Designing a minibinder against Mycobacterium tuberculosis MT3896

The site on MT3896, an uncharacterized protein from Mycobacterium tuberculosis, mixes small nonpolar patches with charged, mostly acidic side chains. A binder has to cover the patches without burying those charges unpaired. All structures here are predicted, and every outcome is computed from their interfaces rather than measured.

Target sequence: MSEKVESKGLADAARDHLAAELARLRQRRDRLEVEVKNDRGMIGDHGDAAEAIQRADELAILGDRINELDRRLRTGPTPWSGSETLPGGTEVTLRFPDGEVVTMHVISVVEETPVGREAETLTARSPLGQALAGHQPGDTVTYSTPQGPNQVQLLAVKLPS

Starting binder, 73 residues: SDEEYEEVFERLMRRIEERIDELIEEYARERGLEEDEEALRILREIRREVLRERARKLRRAMKRPYALLPERQ

In silico complex, binder last:
């Protein structure tokens, strides 16, 4: 049971998570593209117009995310040994105590937030963002909240290219 | 503080409004509605409803303990 074997297992888990997410997003995009084409072929009422605009919004968000995930899977994770602050544009893959794995986009200023991905965005100077900066993939990271300490496991880091 | 939270919300909503405005303009252009005053009035109503939904989603995202927090002062 070497540290090398454990590190590879965590990197594989992070890669598998991203690949599964990409596959889900591609399936969702393919379905949504059909709906958007159907919207263009309709002269709809008020409710149809609202749904068409919302579907176009979602399709644009999915397209941007799919392109980003595809690039990250092709290039792989960035070696990371920790630093004072996570650079804006970094993505981190985290495992929460309930077993959920998420990828968060790190920002330095609010205006860097990708539209439509607000729930998956993390400010570098937040308690969690600061706590992650001092750690490496594989570490369990503790950060403070008003409700007490919380933990996450850092699985992978991808620095901006 | 509540004031910092609302400032962040407003900054993000401006960006969301710009995106939605672009999509509504595209919708109108694709369907030849740019000179149809009744259609444009309806699209303004739709804009309000779409943005109200996006505002609700943004507020939920901002309540998460690790989500978009103001920069530390």
């Amino acid at each position: 049971m070497s540290e090398k074997v454990e590190s590879k297992g965590l990197a594989d888990a992070a890669r598998d998570h991203l690949a599964a997410e990409l596959a889900r997003l591609r399936q969702r995009r393919d379905r949504l593209e059909v709906e958007v084409k159907n919207d263009r072929g309709m002269i709809g009422d008020h409710g149809d117009a609202a749904e068409a605009i919302q579907r176009a919004d979602e399709l644009a968000i999915l397209g941007d995310r799919i392109n980003e995930l595809d690039r990250r899977l092709r290039t792989g994770p960035t070696p990371w040994s920790g630093s004072e602050t996570l650079p804006g544009g970094t993505e981190v893959t985290l495992r929460f105590p309930d077993g959920e794995v998420v990828t968060m986009h790190v920002i330095s200023v609010v205006e860097e937030t990708p539209v439509g991905r607000e729930a998956e965005t993390l400010t570098a100077r937040s308690p969690l963002g600061q706590a992650l900066a001092g750690h490496q993939p594989g570490d369990t990271v503790t950060y403070s909240t008003p409700q007490g300490p919380n933990q996450v496991q850092l699985l992978a880091v991808k620095l901006p290219s | 503080s509540d004031e910092e939270y609302e400032e962040v919300f407003e900054r993000l909503m401006r960006r969301i409004e710009e995106r939605i405005d672009e999509l509504i303009e595209e919708y109108a252009r694709e369907r030849g509605l740019e000179e149809d005053e009744e259609a444009l009035r309806i699209l303004r109503e739709i804009r309000r409803e779409v943005l109200r939904e996006r505002a609700r989603k943004l507020r939920r995202a901002m309540k998460r303990p690790y989500a978009l927090l103001p920069e530390r002062q």

The binder has two helices and a tail loop. On helix 1, Val8, Arg11 and Leu12 gather around target Val110, while Leu23, Ile24 and Tyr27 lie along the target helix spanning Ala49 to Asp57. Helix 2 meets that same helix, and the tail reaches toward target Thr121. Each step applies mutations to the running best, initially the starting binder.

Problem 1. What does R15L/E53R, one mutation in each helix, do?

Solution. Computed binding goes up, and this becomes the running best. Leu15 gives up the arginine's hydrogen bonds to the backbone of target Glu111 and Thr113 but still rests against Glu111. Binder Arg53 hydrogen-bonds to target Gln54, which the glutamate only grazed. A positive charge plausibly suits this acidic neighborhood, although neither mutation is tested alone.

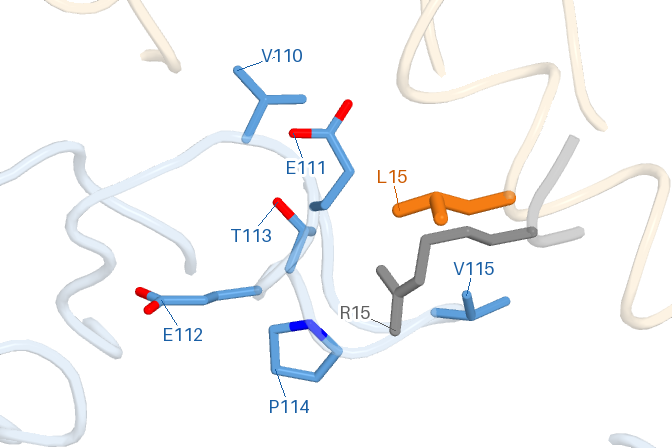
R15L beside target Val110 to Val115, with the old side chain gray, the new one orange and target residues blue. Throughout, dashed lines are the polar contacts of just the one model drawn; a bond that most other predictions lack is treated as absent in the text.

Problem 2. How does I42Y/E71A, in helix 2 and the tail, fare?

Solution. The pair is predicted to be tolerated, without gain, and is not kept. Binder position 42 trades contact with target His46 for a glancing touch on Ala49. Ala71 finds target Ser144 and Thr145, but binder Leu69 loses its backbone hydrogen bond to target Thr123. Gains and losses may cancel.

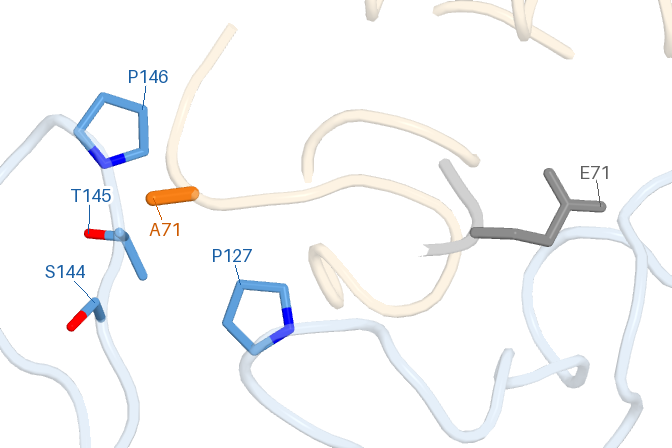
E71A near target Pro127, Ser144, Thr145 and Pro146, with the old binder superimposed on the new pose.

Problem 3. What follows from I42Y/Y66P/L69I, again in helix 2 and the tail?

Solution. Computed binding stays about level, so the running best stands. Tyr42 adds a hydrogen bond to the backbone of target His46, and Ile69 reaches target Pro127. Pro66 leaves the tyrosine's hydrophobic patch, target Phe96, Met104 and Leu128, for Tyr143 and Thr145, apparently an even exchange overall.

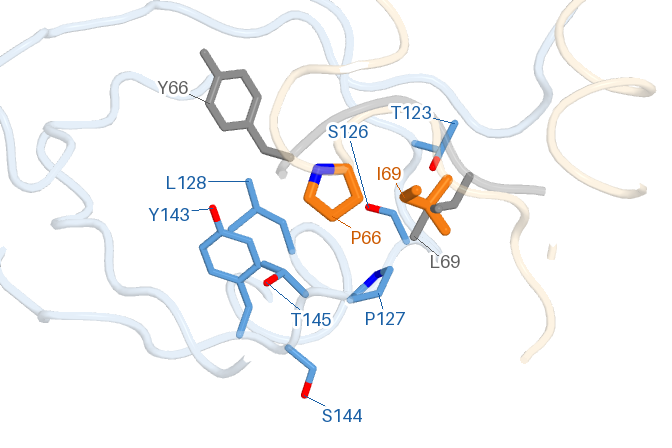
Y66P/L69I among target Thr123, Pro127, Leu128, Tyr143 and Thr145.

Problem 4. How does the binder respond to I42H/L58I, both in helix 2?

Solution. It underperforms in silico, and the pair is dropped. His42 hardly reaches target His46, against which the isoleucine sat, while Ile58 keeps contact with target Glu118. Binder Ile24 and Ala61 lose their hold on target Ile53 and Glu118, respectively, so looser packing may be responsible.

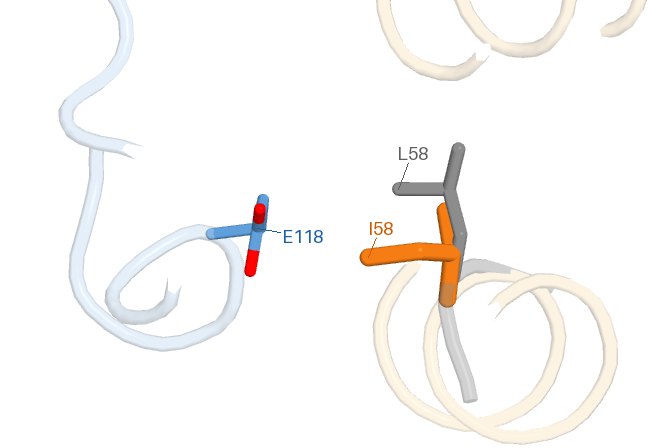
L58I next to target Glu118.

Problem 5. What is the effect of L15R/L68I, which restores an arginine in helix 1 and alters the tail?

Solution. It is expected to reduce affinity and is set aside. Arg15 recovers its hydrogen bonds to the target backbone, and Ile68 touches target Glu118 as well as Thr121, but binder Tyr27 loses target Ala49. The contacts do not readily explain the decline, and extra hydrogen bonds evidently guarantee nothing.

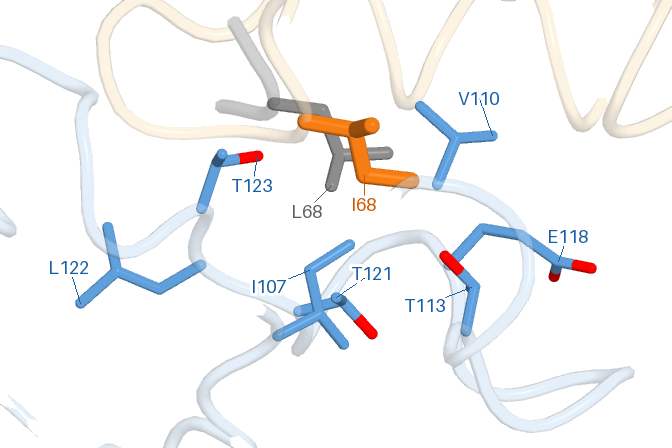
L68I with nearby target residues including Thr113, Glu118 and Thr121.

Problem 6. What comes of R11I/Y27F/L68N, in helix 1 and the tail?

Solution. The design is less likely to bind, by the model, and is discarded. Ile11 stays against target Val110 but cannot form the arginine's salt bridge to Glu111. Polar Asn68 moves from target Thr121 to Ser126 and Pro127. Phe27 adds target Met42 and Ala52 to the ring's contacts, yet binder Val8 leaves target Val110, and binder Arg19 switches from target Asp57 to Asp64. The disturbed anchors may outweigh the new packing.

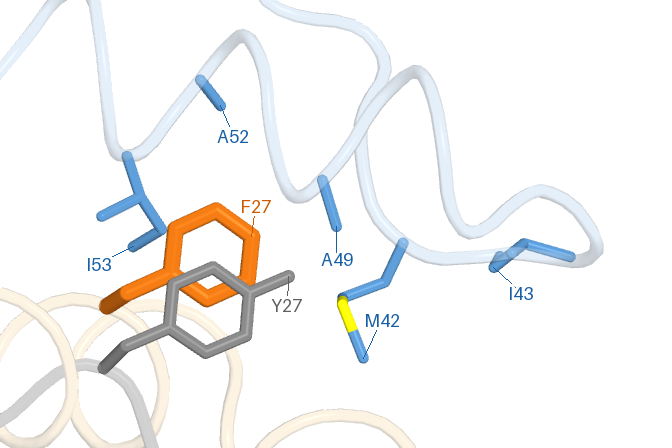
Y27F amid target Met42, Ile43, Ala49, Ala52 and Ile53.

Problem 7. How does I24Q/R31W, toward the end of helix 1, compare?

Solution. Computed binding goes down sharply, leaving the running best in place. Gln24 sets a polar amide against target Ile53, where a hydrocarbon lay. Bulky Trp31 keeps target Ile43 and adds Arg40. Meanwhile binder Tyr27 abandons target Ala49 and Ile53 to hydrogen-bond with His46, suggesting that the pair disrupts this nonpolar patch.

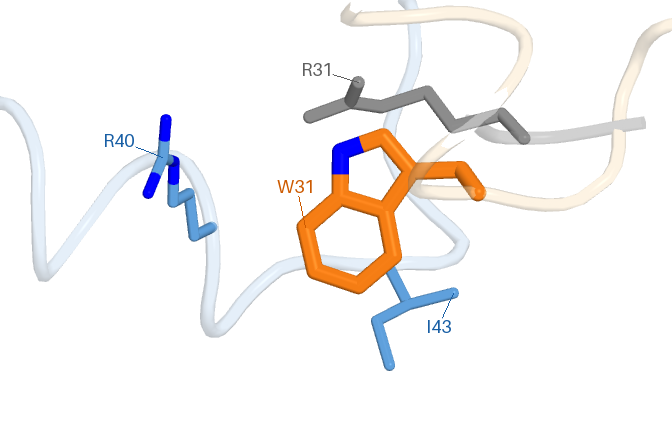
R31W beside target Arg40 and Ile43.

Problem 8. What happens with R19M/I24M/L68V, in helix 1 and the tail?

Solution. The set is predicted to be severely damaging and is not kept. The binder cannot be placed reliably, so its new contacts are unknown. Previously Arg19 paired with target Asp57, Ile24 met target Ile53, and Leu68 met target Thr121. Methionine cannot make that salt bridge, which is one possible cause.

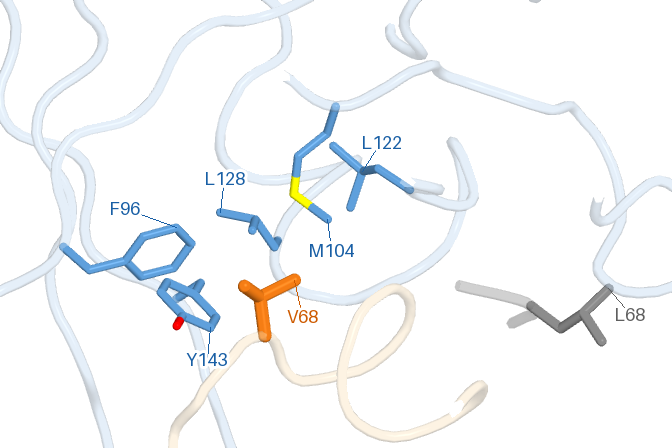
L68V with target Phe96, Met104, Leu122, Leu128 and Tyr143, the old binder overlaid on the new pose.

Problem 9. What does I46V/V50L/R52E, all in helix 2, bring?

Solution. It is expected to enhance affinity, and all three mutations join the running best. The smaller Val46 retains target His46, Ala49 and Ala50. Where binder Val50 met polar target Gln54, the longer leucine reaches target Ala50 and Ile53, plausibly a better hydrophobic fit. Binder Leu23 takes over from Ile24 on target Ile53, and binder Arg53 gains a salt bridge to target Glu51. Binder position 52 has no lasting contact before or after. No mutation can be credited separately.

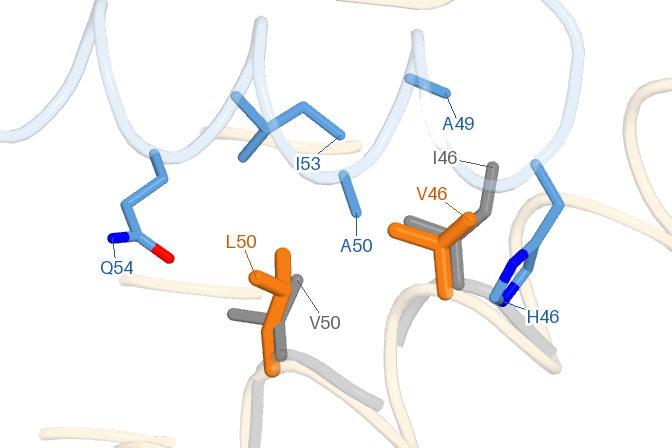
I46V/V50L facing target His46, Ala49, Ala50, Ile53 and Gln54.

Problem 10. How does I42Y/E49H/E71A, in helix 2 and the tail, perform?

Solution. It roughly matches the running best in silico and is not adopted. Tyr42 hydrogen-bonds to the backbone of target His46 and Gly47, but binder His49 loses the glutamate's hydrogen bond to that histidine. Ala71 only brushes the target. One polar contact seems to stand in for another.

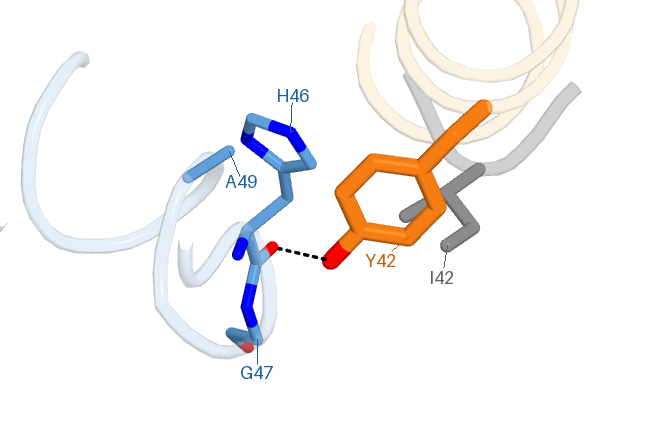
I42Y near target His46, Gly47 and Ala49.

Problem 11. What results from E10R/I24V/I42Y, across both helices?

Solution. Predicted affinity is essentially unchanged, as is the running best. Binder position 10 stays clear of the target, and position 24 now only skims target Ile53 with either side chain, which may explain the tolerance. Tyr42 bonds to the backbone of target Gly47 and Ala49, while binder Arg31 loses its bond to the backbone of target Asp39.

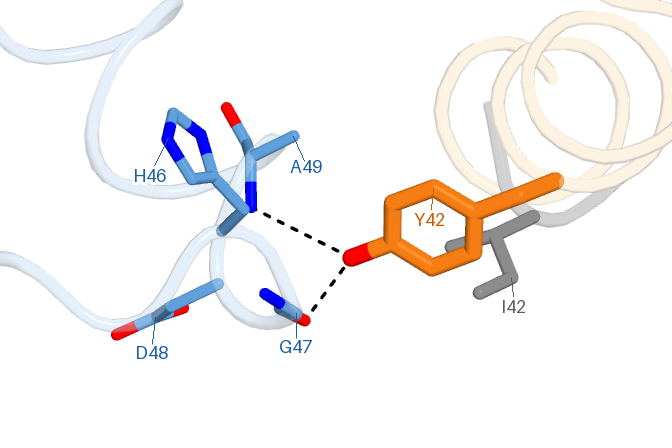
I42Y alongside target His46, Gly47, Asp48 and Ala49.

Problem 12. Where does R44E/Y66P/E71A, in helix 2 and the tail, leave the design?

Solution. The mutations are predicted to be tolerated but are not carried forward. Binder position 44 has no stable partner with either charge, and Ala71 picks up target Ser126. Pro66 gives up target Phe96, Met104 and Leu128, suggesting that the tyrosine's contacts there contribute less than their appearance implies.

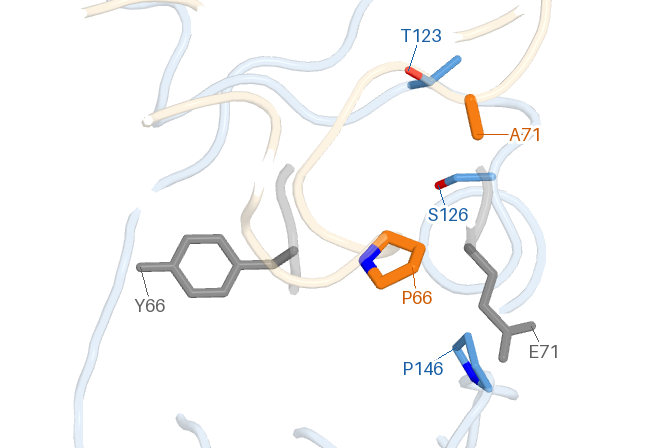
Y66P/E71A near target Thr123, Ser126 and Pro146, with the old binder aligned to the new pose.

Problem 13. What is the outcome of L15Y/E30L/R54N, across both helices?

Solution. By the model, this design is far less likely to bind, and it is dropped. No dependable arrangement of the complex emerges. In the running best, Glu30 pairs with target Arg40, and Arg54 with target Asp57 and Glu118. Neutral replacements cannot form these salt bridges, and Tyr15 might crowd target Glu111, but the causes cannot be separated.

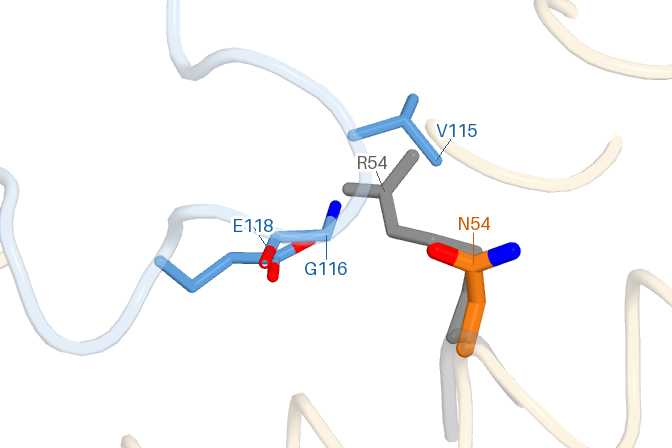
R54N with target Val115, Gly116 and Glu118, the old binder superimposed on the new pose.

Problem 14. What does L69I/E71A, confined to the tail, do?

Solution. Computed binding holds about steady, and the running best stays. Leu69 only grazed target Thr123, Ser126 and Pro127, and Ile69 has no lasting contact. Ala71 scarcely reaches target Pro146. Such loosely engaged positions probably have little to gain or lose.

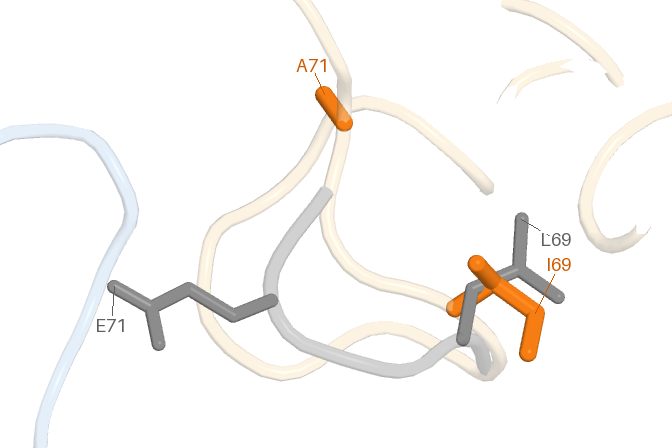
L69I/E71A with the old binder overlaid on the new pose and no target residue near enough to draw.

Problem 15. How does I42Y/Y66P/L69I, the set from step 3, fare on the present running best?

Solution. This time it is predicted to be advantageous and is kept. Binder position 42 shifts from target His46 to Ala49. Pro66 leaves the tyrosine's patch and settles against target Ser126 and Pro127, while Ile69 has no steady partner. Proline may stiffen the tail, but the contacts do not clearly explain the gain. Only I46V/V50L/R52E distinguishes this design from that of step 3, so the benefit appears to depend on that background.

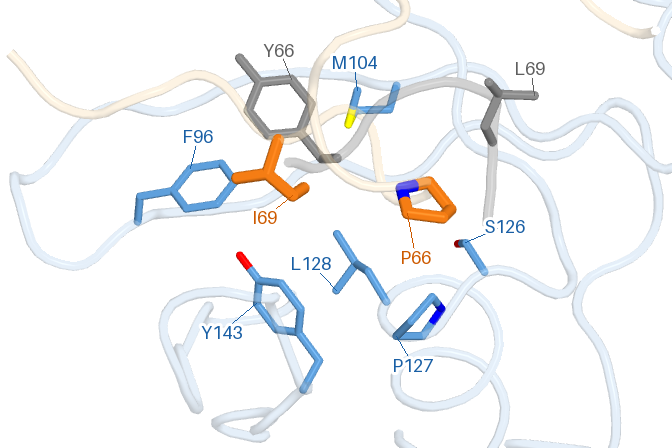
Y66P/L69I near target Phe96, Met104, Ser126, Pro127, Leu128 and Tyr143, with the old binder aligned to the new pose.

The overall best design carries R15L/I42Y/I46V/V50L/R52E/E53R/Y66P/L69I, from steps 1, 9 and 15, and far outperforms the starting binder in silico.

Final sequence: SDEEYEEVFERLMRLIEERIDELIEEYARERGLEEDEEALRYLREVRRELLERRARKLRRAMKRPPALIPERQ

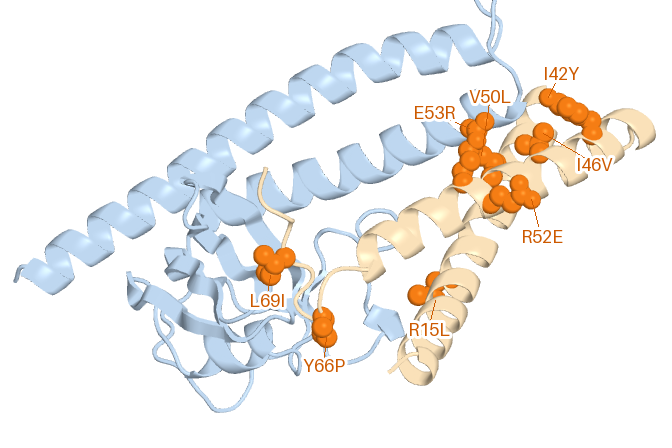
The whole final complex, with the target pale blue, the binder pale orange and side chains that differ from the start as orange spheres.

The predictions favor hydrophobic cover for two target patches. Binder Val8, Leu12 and Leu15 lie over the stretch from target Val110 to Val115. Binder Leu23, Tyr27, Tyr42, Val46 and Leu50 cover target Ala49, Ala50, Ala52 and Ile53 with aliphatic and aromatic groups.

Around these patches, the predictions favor complementary charges: binder Arg11 for target Glu111, Arg19 and Arg54 for target Asp57, Arg54 also for target Glu118, Arg53 for target Glu51, and Glu30 for target Arg40. In the tail, they favor keeping Leu68 against target Thr121, while positions 66, 69 and 71 accept the changes tried.

Designs fare worse in silico when they remove the charges at binder positions 11, 19, 30 or 54, replace Leu68, or carry I24Q/R31W or I42H/L58I. Because the mutations always come in groups, these cautions apply most firmly to the combinations tested.